# Fitting an antibody Fv to a BlaI/MecI/CopY regulator

Our target is a BlaI/MecI/CopY family transcriptional regulator from Reichenbachiella sp.

Here is its sequence: MNAQELNKRERQILDIIYQLHEASVQEVVDRIADAPSYNAIRVTMYLLENKGFLIHRREGAKYIFKAKKAKTEAGNSALDHILVTFFEGSIPKLVNSLMGSSSKNLSKQELKELEALIEKKKKQENNQS

And here is the starting antibody Fv: VH: QVQLQQSGAELVKPGASVKLSCKASGYTFTDYFIYWVKQRPGQGLEWIGEIFPANGNTNFNEKFKSKATLTVDKSSSTAYMQLSSLTSEDSAVYYCTRGDDSGYWGQGTLVTVSA VL: DIQMTQSPASLSVSVGETVTITCRASENIYKNLAWYQQKQGKSPQLLVYAADNLEDGVPSRFSGSGSGTQYSLKINSLQSEDFGSYYCQHYLSDVYTFGGGTKLEIK

Predicted structure:
Amino acid sequence: MNAQELNKRERQILDIIYQLHEASVQEVVDRIADAPSYNAIRVTMYLLENKGFLIHRREGAKYIFKAKKAKTEAGNSALDHILVTFFEGSIPKLVNSLMGSSSKNLSKQELKELEALIEKKKKQENNQS
Amino acid sequence: QVQLQQSGAELVKPGASVKLSCKASGYTFTDYFIYWVKQRPGQGLEWIGEIFPANGNTNFNEKFKSKATLTVDKSSSTAYMQLSSLTSEDSAVYYCTRGDDSGYWGQGTLVTVSA
Amino acid sequence: DIQMTQSPASLSVSVGETVTITCRASENIYKNLAWYQQKQGKSPQLLVYAADNLEDGVPSRFSGSGSGTQYSLKINSLQSEDFGSYYCQHYLSDVYTFGGGTKLEIK
Repeated sequence: MNAQELNKRERQILDIIYQLHEASVQEVVDRIADAPSYNAIRVTMYLLENKGFLIHRREGAKYIFKAKKAKTEAGNSALDHILVTFFEGSIPKLVNSLMGSSSKNLSKQELKELEALIEKKKKQENNQS
Repeated sequence: QVQLQQSGAELVKPGASVKLSCKASGYTFTDYFIYWVKQRPGQGLEWIGEIFPANGNTNFNEKFKSKATLTVDKSSSTAYMQLSSLTSEDSAVYYCTRGDDSGYWGQGTLVTVSA
Repeated sequence: DIQMTQSPASLSVSVGETVTITCRASENIYKNLAWYQQKQGKSPQLLVYAADNLEDGVPSRFSGSGSGTQYSLKINSLQSEDFGSYYCQHYLSDVYTFGGGTKLEIK
């Protein structure tokens, strides 16, 4: 995947395809509230393929598109970008931002799960160092 | 302002090939499909196929897959359709159109196949 | 391929009458349907897209409707310039099909 920026519509379509795993043009149209025309979405999906973000297979008379990168790989790339760009590569700064935000409240169960993950990571670091 | 200008009428012999052109202007050629339509005298419209100029991908009505070849020249914003092994059944007007909700059509090219 | 069955094949009607032309798709086309008008010797002209959206410049006496597999074009208060041929076309998938056409003739 190159460093080319996607416009808002292109990002929306790519995200929908990640959610669906694979999709026809109509299936993407069905997922967009207040969608533009079928033809506009179709052209955008062909352009995404030309840019290297989608691949297709033919199923009868239609294309079925899927993302070229696996969903997990793309998700990790986006996290790395956010981490580097906005948090100076610091995981503690990113986590502090998430926990300090009024838009992100952790339940007691979620706190326990995070504590367990931190303890597991501490054990792994002690065994390896 | 959007225009699709098609090449002139063709008179050709059976068994020959002909290459029709469709020059686009007034828009970004690589952002839209171009599709081709056949109409025999007194008959209805038949969709032949389409091409996406950005990458050259084509889709065809199965009836025309062995008859028609679609290409583009991005530098001149021109789409081409070659018809091969011509017979009297190929005598028709051929239209190009921008395959979207905008309704832009070429003026048509008459092809007459005559011995 | 998706087949389009258009009816009637021809109509003979008078100015001022109301006309309905129908198209049936062989499967759901999700309103991905256009209507075209063609006058003799001229390129087809788009009237309606997405089943019920009237193209700019088309008189309001034209209207499209339908969903699923059943679609209609209605012409209210027919005018003399409305005579000609009418075609539906689906544009679902990557292979498209026209209906067989309806020739609208003056009575």

Every structure and every shift in binding that follows is a computed prediction, unchecked by experiment.

## VL CDR-L3 and the edge of VH CDR-H2

Round 1 makes VL D94G, with residues numbered sequentially along each chain, and the variant is predicted to bind far more weakly than the start. Consider how much VL Asp94 does. It forms a salt bridge with target Arg42, hydrogen-bonds to Tyr46 and the backbone of Tyr63, rests against Lys62 and Tyr63, and pairs its own backbone with that of Ala61. With glycine there, the complex cannot be modelled reliably. Losing the carboxylate is a plausible cause, at least in this sequence.

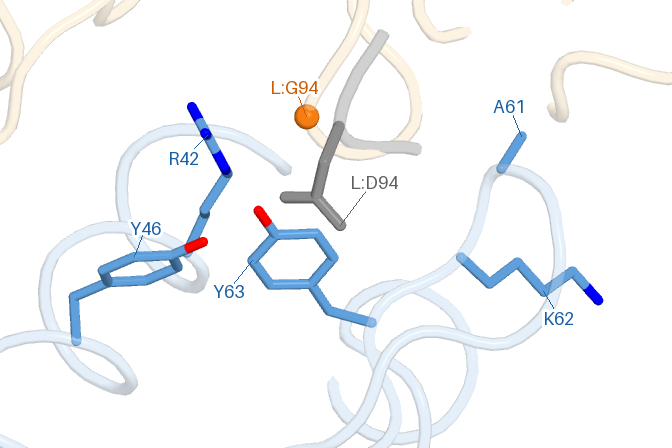
VL D94G, with the old side chain in gray, the new residue in orange, and target Arg42, Tyr46, Ala61, Lys62 and Tyr63 in blue. Here and below, any dashes link polar atoms that lie close in one sampled model; the text goes by what most predictions agree on, which may be fewer bonds.

In round 2 we have VH A54S, which scores far below the start. VH Ala54, in CDR-H2, only grazes target Leu47 and Asn50, and the serine variant has no dependable placement on the target. Such light contacts do not explain so large a drop.

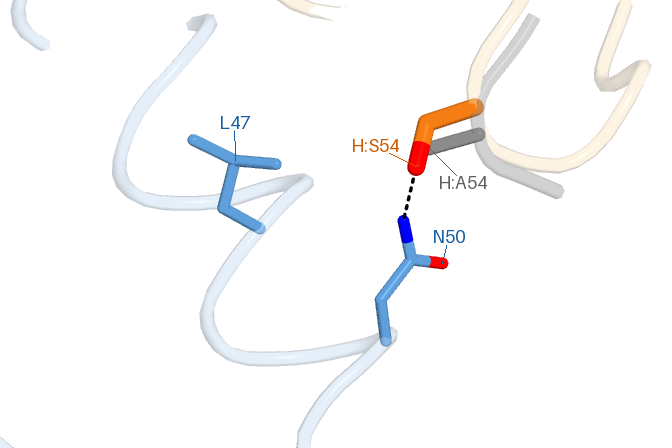
VH A54S beside target Leu47 and Asn50.

Round 3 brings VH T58V, and predicted binding is essentially unchanged. VH Thr58 brushes target Arg58 and Tyr63. Valine, similar in shape but lacking the hydroxyl, brushes only Tyr63, while neighbouring VH Asn57 gains a hydrogen bond to that tyrosine. The starting design remains the current lead.

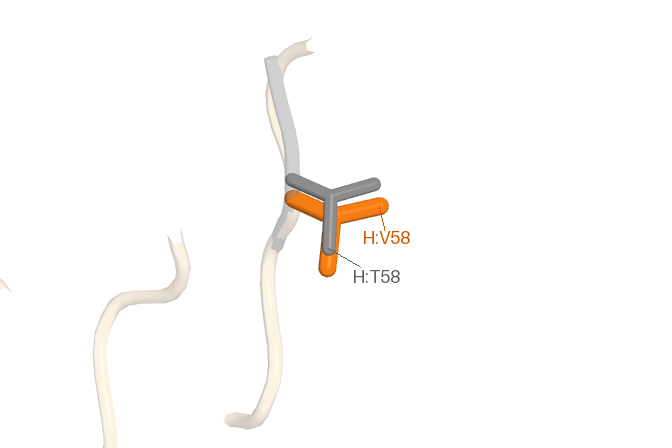
VH T58V, with no target residue near enough to be drawn.

## The CDR3 loops, around target Tyr38 and Asn39

For round 4 the mutation is VH D100N, and the predicted effect is strongly negative. VH Asp100, in CDR-H3, makes only glancing contact with target Asn39, yet its neutral counterpart leaves the binding mode uncertain. The charge may matter for the loop's shape or for attraction to the target, but the direct contacts cannot tell us.

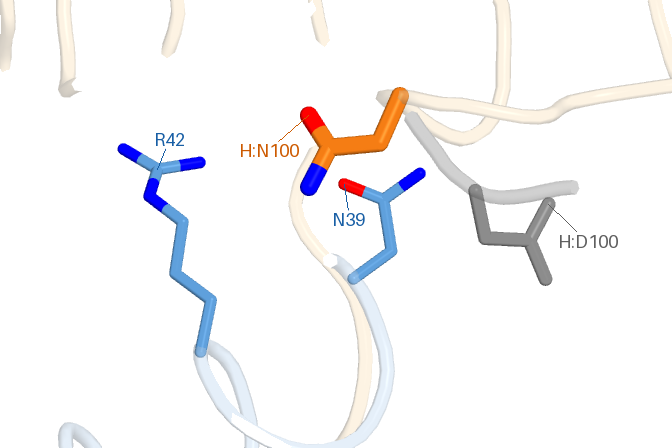
VH D100N, laid onto the earlier design's pose, near target Asn39 and Arg42.

Round 5 pairs VL Y91E with VL L92R, a combination expected to hurt badly. In the current lead, VL Tyr91 lies against target Tyr38 and Asn39, and VL Leu92 against Gln26 and Tyr38. We get no trustworthy structure for the variant. Two charged side chains are probably poor cover for an aromatic ring, although we cannot divide the blame between them.

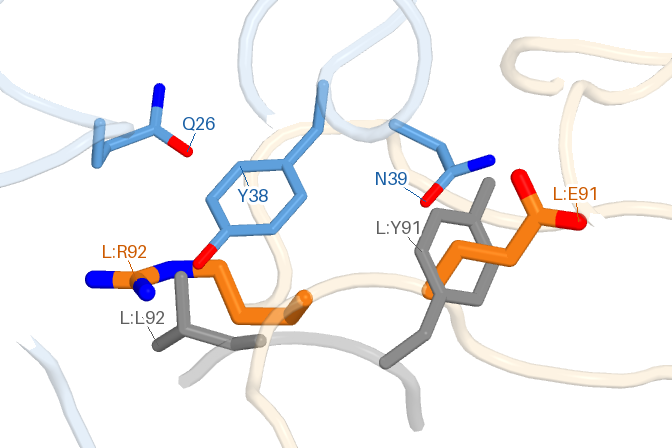
VL Y91E and L92R with target Gln26, Tyr38 and Asn39.

Round 6 combines VH N55S, VL S93N and VL D94G, and this design is predicted to bind more tightly. At VH 55, asparagine skims target Tyr46 and Asn50, whereas serine skims only Asn50. At VL 93, asparagine keeps the backbone hydrogen bond to target Tyr38 and the packing against Lys62, but both it and VL Val95 lose their packing with Ala61. VL Gly94 gives up the aspartate's network for faint contact with target Tyr38 and Arg42.

You will remember that D94G alone scores very poorly, so its effect appears to depend on its company. Perhaps Asn93 and a flexible glycine suit the loop as a pair, but the contacts, mostly losses, do not explain the gain. All three mutations go into the current lead.

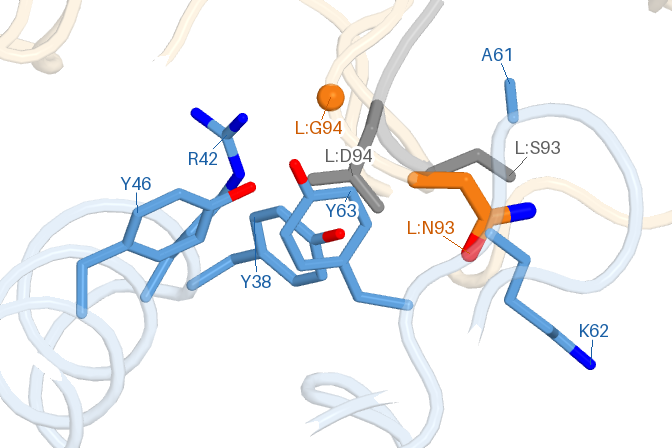
VL S93N and D94G among target Tyr38, Arg42, Tyr46, Ala61, Lys62 and Tyr63.

## Around target Arg42 and Tyr46

Round 7 makes VH F33W and VH E50Q, and scores far below the current lead. VH Phe33, in CDR-H1, sits against a target helix at Arg42, Val43 and Tyr46, while VH Glu50 forms a salt bridge with that same arginine. The variant finds no convincing fit. Glutamine cannot supply the negative charge and tryptophan may crowd the helix, so either could be responsible.

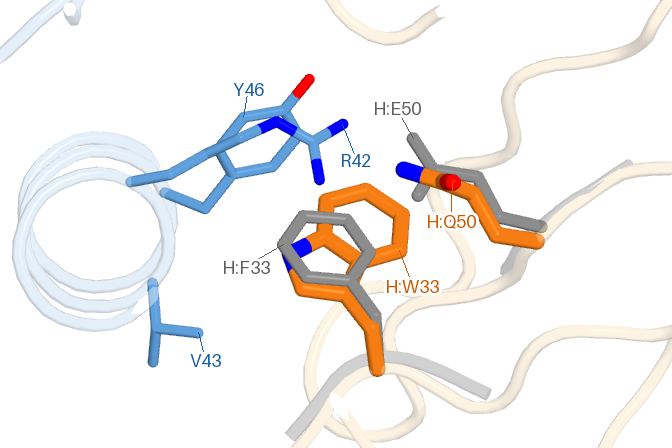
VH F33W and E50Q, laid onto the earlier design's pose, facing target Arg42, Val43 and Tyr46.

In round 8, VH F33W comes with VL G94R, and the predicted effect is heavily negative. No reliable complex emerges, so we reason from the old contacts. The larger ring again replaces VH Phe33 against the helix, and an arginine arrives where VL Gly94 lies close to target Tyr38 and Arg42. Crowding and repulsion between like charges are both plausible.

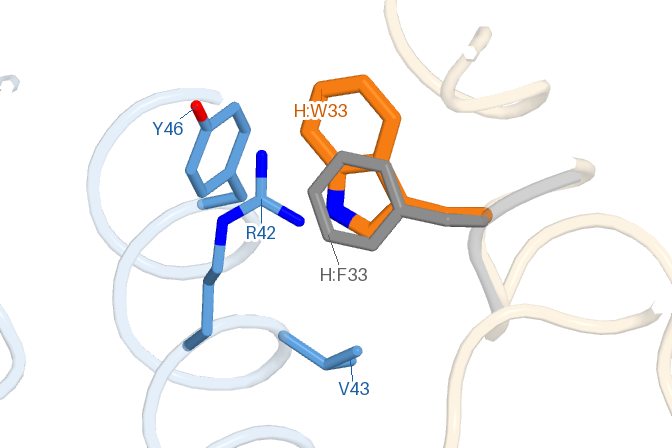
VH F33W, superimposed on the earlier design's pose, with target Arg42, Val43 and Tyr46.

Round 9 takes VH N59T with VL N32I, and the pair is predicted to bind much more weakly. VH Asn59 hydrogen-bonds to target Arg58. VL Asn32, in CDR-L1, hydrogen-bonds to target Gln26 and leans on Tyr38. The new contacts are too uncertain to describe, but threonine has a shorter reach and isoleucine has no polar group, so both bonds may be at risk.

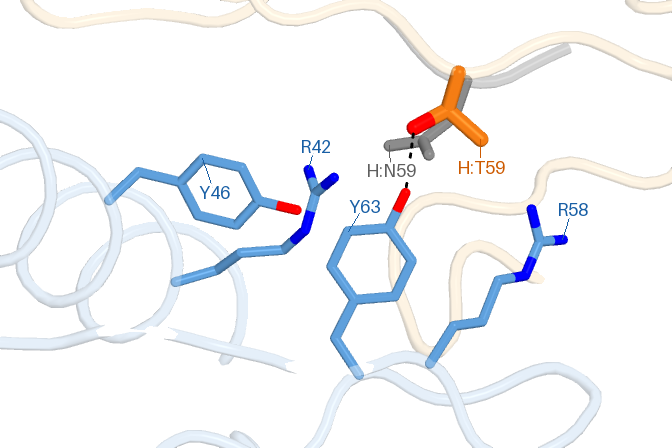
VH N59T with target Arg42, Tyr46, Arg58 and Tyr63.

Round 10 introduces VH D31N and VH N57L, which together are expected to help. VH 31 stays at the fringe of target Val43 and Leu47, with or without its charge. The clearer change is at VH 57, where asparagine only just reaches target Tyr46, His56 and Tyr63, and leucine settles against Tyr46 and His56. A nonpolar side chain meeting two rings is an attractive explanation, though neither mutation is tested alone. We carry both forward.

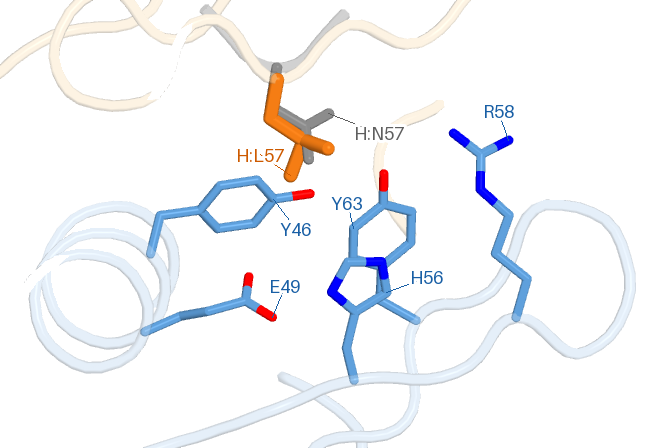
VH N57L near target Tyr46, Glu49, His56, Arg58 and Tyr63.

With VH F33V and VL N32S, round 11 scores far below the current lead. Both side chains shrink, and the model cannot place the antibody with confidence. Valine probably cannot span target Arg42, Val43 and Tyr46 as phenylalanine does, and serine may fall short of target Gln26 and Tyr38.

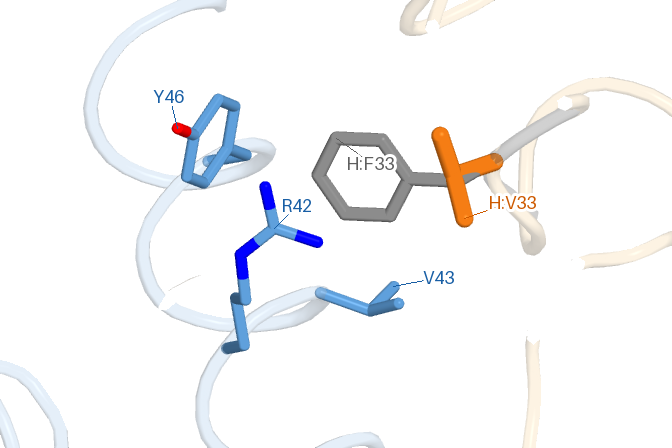
VH F33V, laid onto the earlier design's pose, opposite target Arg42, Val43 and Tyr46.

Round 12 is a single mutation, VL Y96H, and its predicted effect is positive. In the current lead, VL Tyr96 hydrogen-bonds to target Asn39 and Arg42, whereas histidine hardly reaches Arg42. But follow CDR-L3 back a little: VL Asn93 now packs against target Ala61, and VL Gly94 gains a backbone-to-backbone hydrogen bond with it. The smaller ring may let the loop seat itself better. His96 joins the current lead.

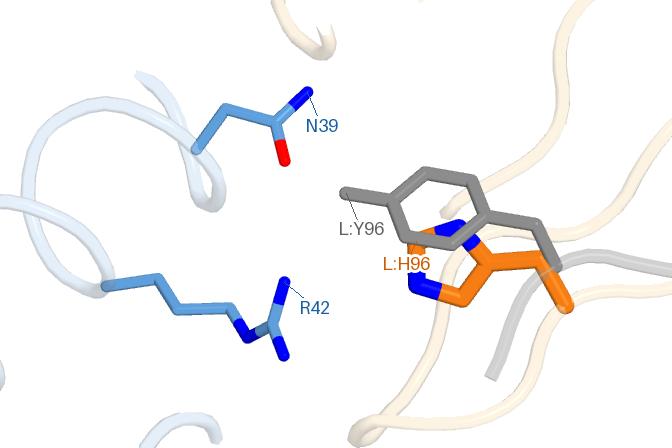
VL Y96H beside target Asn39 and Arg42.

## CDR-H2 and CDR-L3, along target His56 to Tyr63

Round 13 combines VH F33A, VH L57M and VL N93M, and is expected to hurt a great deal. Alanine removes the ring lying on the target helix. One methionine replaces the leucine against target Tyr46 and His56, and the other replaces the asparagine beside Tyr38, Ala61 and Lys62. With three contact sites altered and no credible model of the complex, we cannot single out a cause.

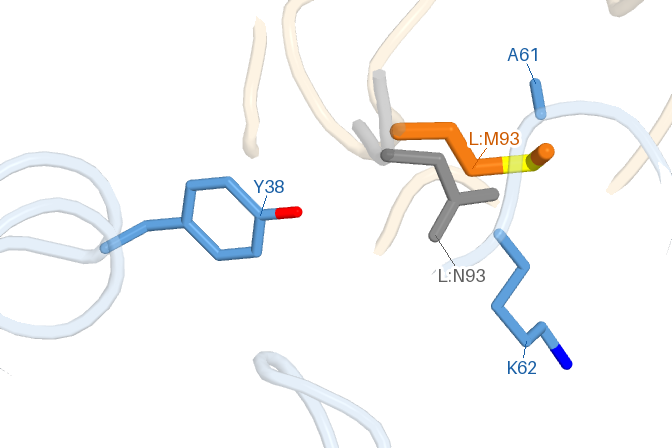
VL N93M, superimposed on the earlier design's pose, with target Tyr38, Ala61 and Lys62.

In round 14 the mutations are VH T58I, VH N59W and VL N93D, and the design is predicted to bind far more weakly. By now VH Thr58 has a backbone hydrogen bond to target Arg58, and isoleucine leaves just a light touch on Tyr63. VH Asn59 hydrogen-bonds to target Tyr46, Arg58 and Tyr63, whereas tryptophan offers only packing against the latter two.

Meanwhile, VL Asp93 holds on to target Tyr38 and Lys62, but it and VL Val95 no longer pack with Ala61. The lost polar network in CDR-H2 is a likely contributor, though this round does not isolate it.

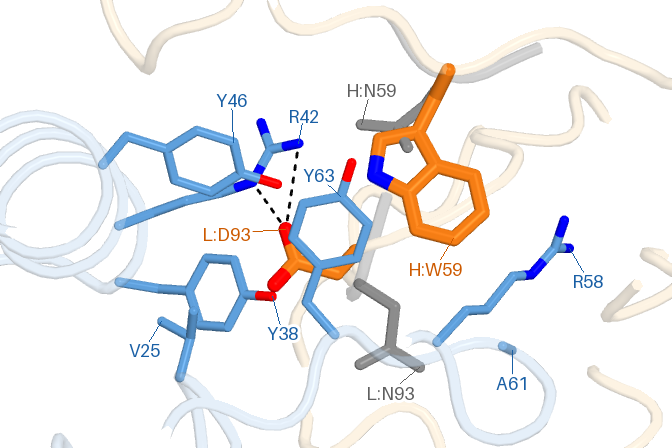
VH N59W and VL N93D with target residues including Tyr38, Tyr46, Arg58, Ala61 and Tyr63.

Round 15 makes VH F52L, with a large negative predicted effect. VH Phe52 covers target Val43, Tyr46 and Leu47, and leucine retains only Tyr46. The losses spread along CDR-H2: VH Leu57 comes off target His56, and VH Thr58 and Asn59 lose their hydrogen bonds to target Arg58. This suggests that the ring both covers a hydrophobic patch and positions the rest of its loop.

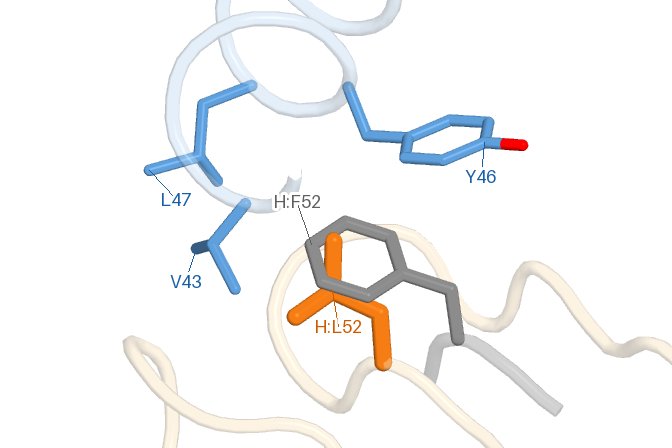
VH F52L against target Val43, Tyr46 and Leu47.

Round 16 restores the original serine with VL N93S, and scores below the current lead. Serine keeps the backbone bond to target Tyr38 and the packing with Ala61, and even adds a hydrogen bond to the Ala61 backbone. However, it gives up target Lys62, while VL Val95 loses Ala61 and VH Thr58 loses its backbone bond to Arg58. The new bond apparently does not repay those losses, so Asn93 stays.

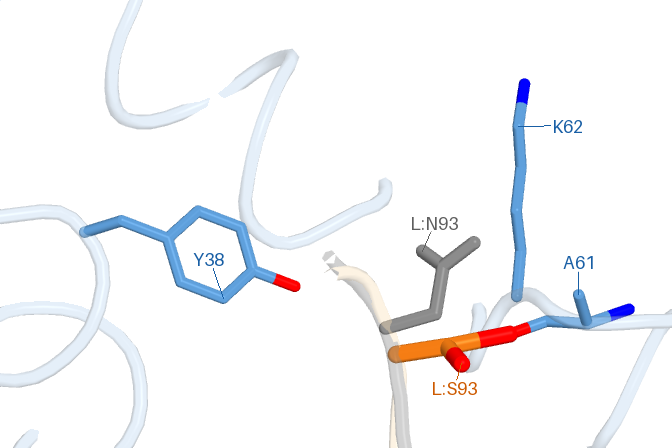
VL N93S with target Tyr38, Ala61 and Lys62.

## The interface as a whole

The best design overall is the one from round 12, predicted to bind far more tightly than the start, with a confidently modelled interface. It carries VH D31N, N55S and N57L, together with VL S93N, D94G and Y96H.

Here is its sequence: VH: QVQLQQSGAELVKPGASVKLSCKASGYTFTNYFIYWVKQRPGQGLEWIGEIFPASGLTNFNEKFKSKATLTVDKSSSTAYMQLSSLTSEDSAVYYCTRGDDSGYWGQGTLVTVSA VL: DIQMTQSPASLSVSVGETVTITCRASENIYKNLAWYQQKQGKSPQLLVYAADNLEDGVPSRFSGSGSGTQYSLKINSLQSEDFGSYYCQHYLNGVHTFGGGTKLEIK

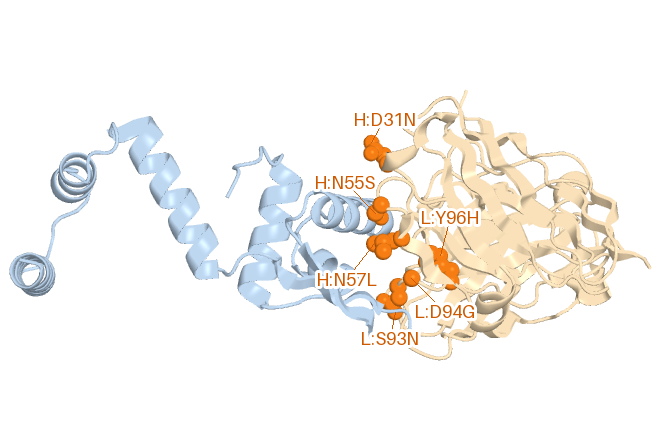
The whole final complex, with the target in pale blue, the binder in pale orange, and side chains that differ from the start as orange spheres.

So what does this target want? On VH, the predictions favor phenylalanines at 33 and 52 against the helix bearing target Val43 and Tyr46, with Glu50 answering the charge of target Arg42. They favor a nonpolar leucine at VH 57 and a hydrogen-bonding asparagine at VH 59. In CDR-H3, Asp100 is preferred to its amide, and Asp101, never varied, bonds to target Ser37 and Asn39.

On VL, the favored design surrounds target Tyr38 with Asn32, Tyr91 and Leu92. VL Asn93, Gly94 and Val95 meet the target loop at Ala61, apparently helped by the smaller ring of VL His96.

The predictions discourage leucine at VH 52, serine at VH 54, and glycine at VL 94 without its companion mutations. Resizing VH Phe33, replacing VL Asn32 or putting charges at VL 91 and 92 also looks risky, although that evidence comes only from combinations. Above all, they favor a good fit for the whole loop, even at the price of an individual hydrogen bond.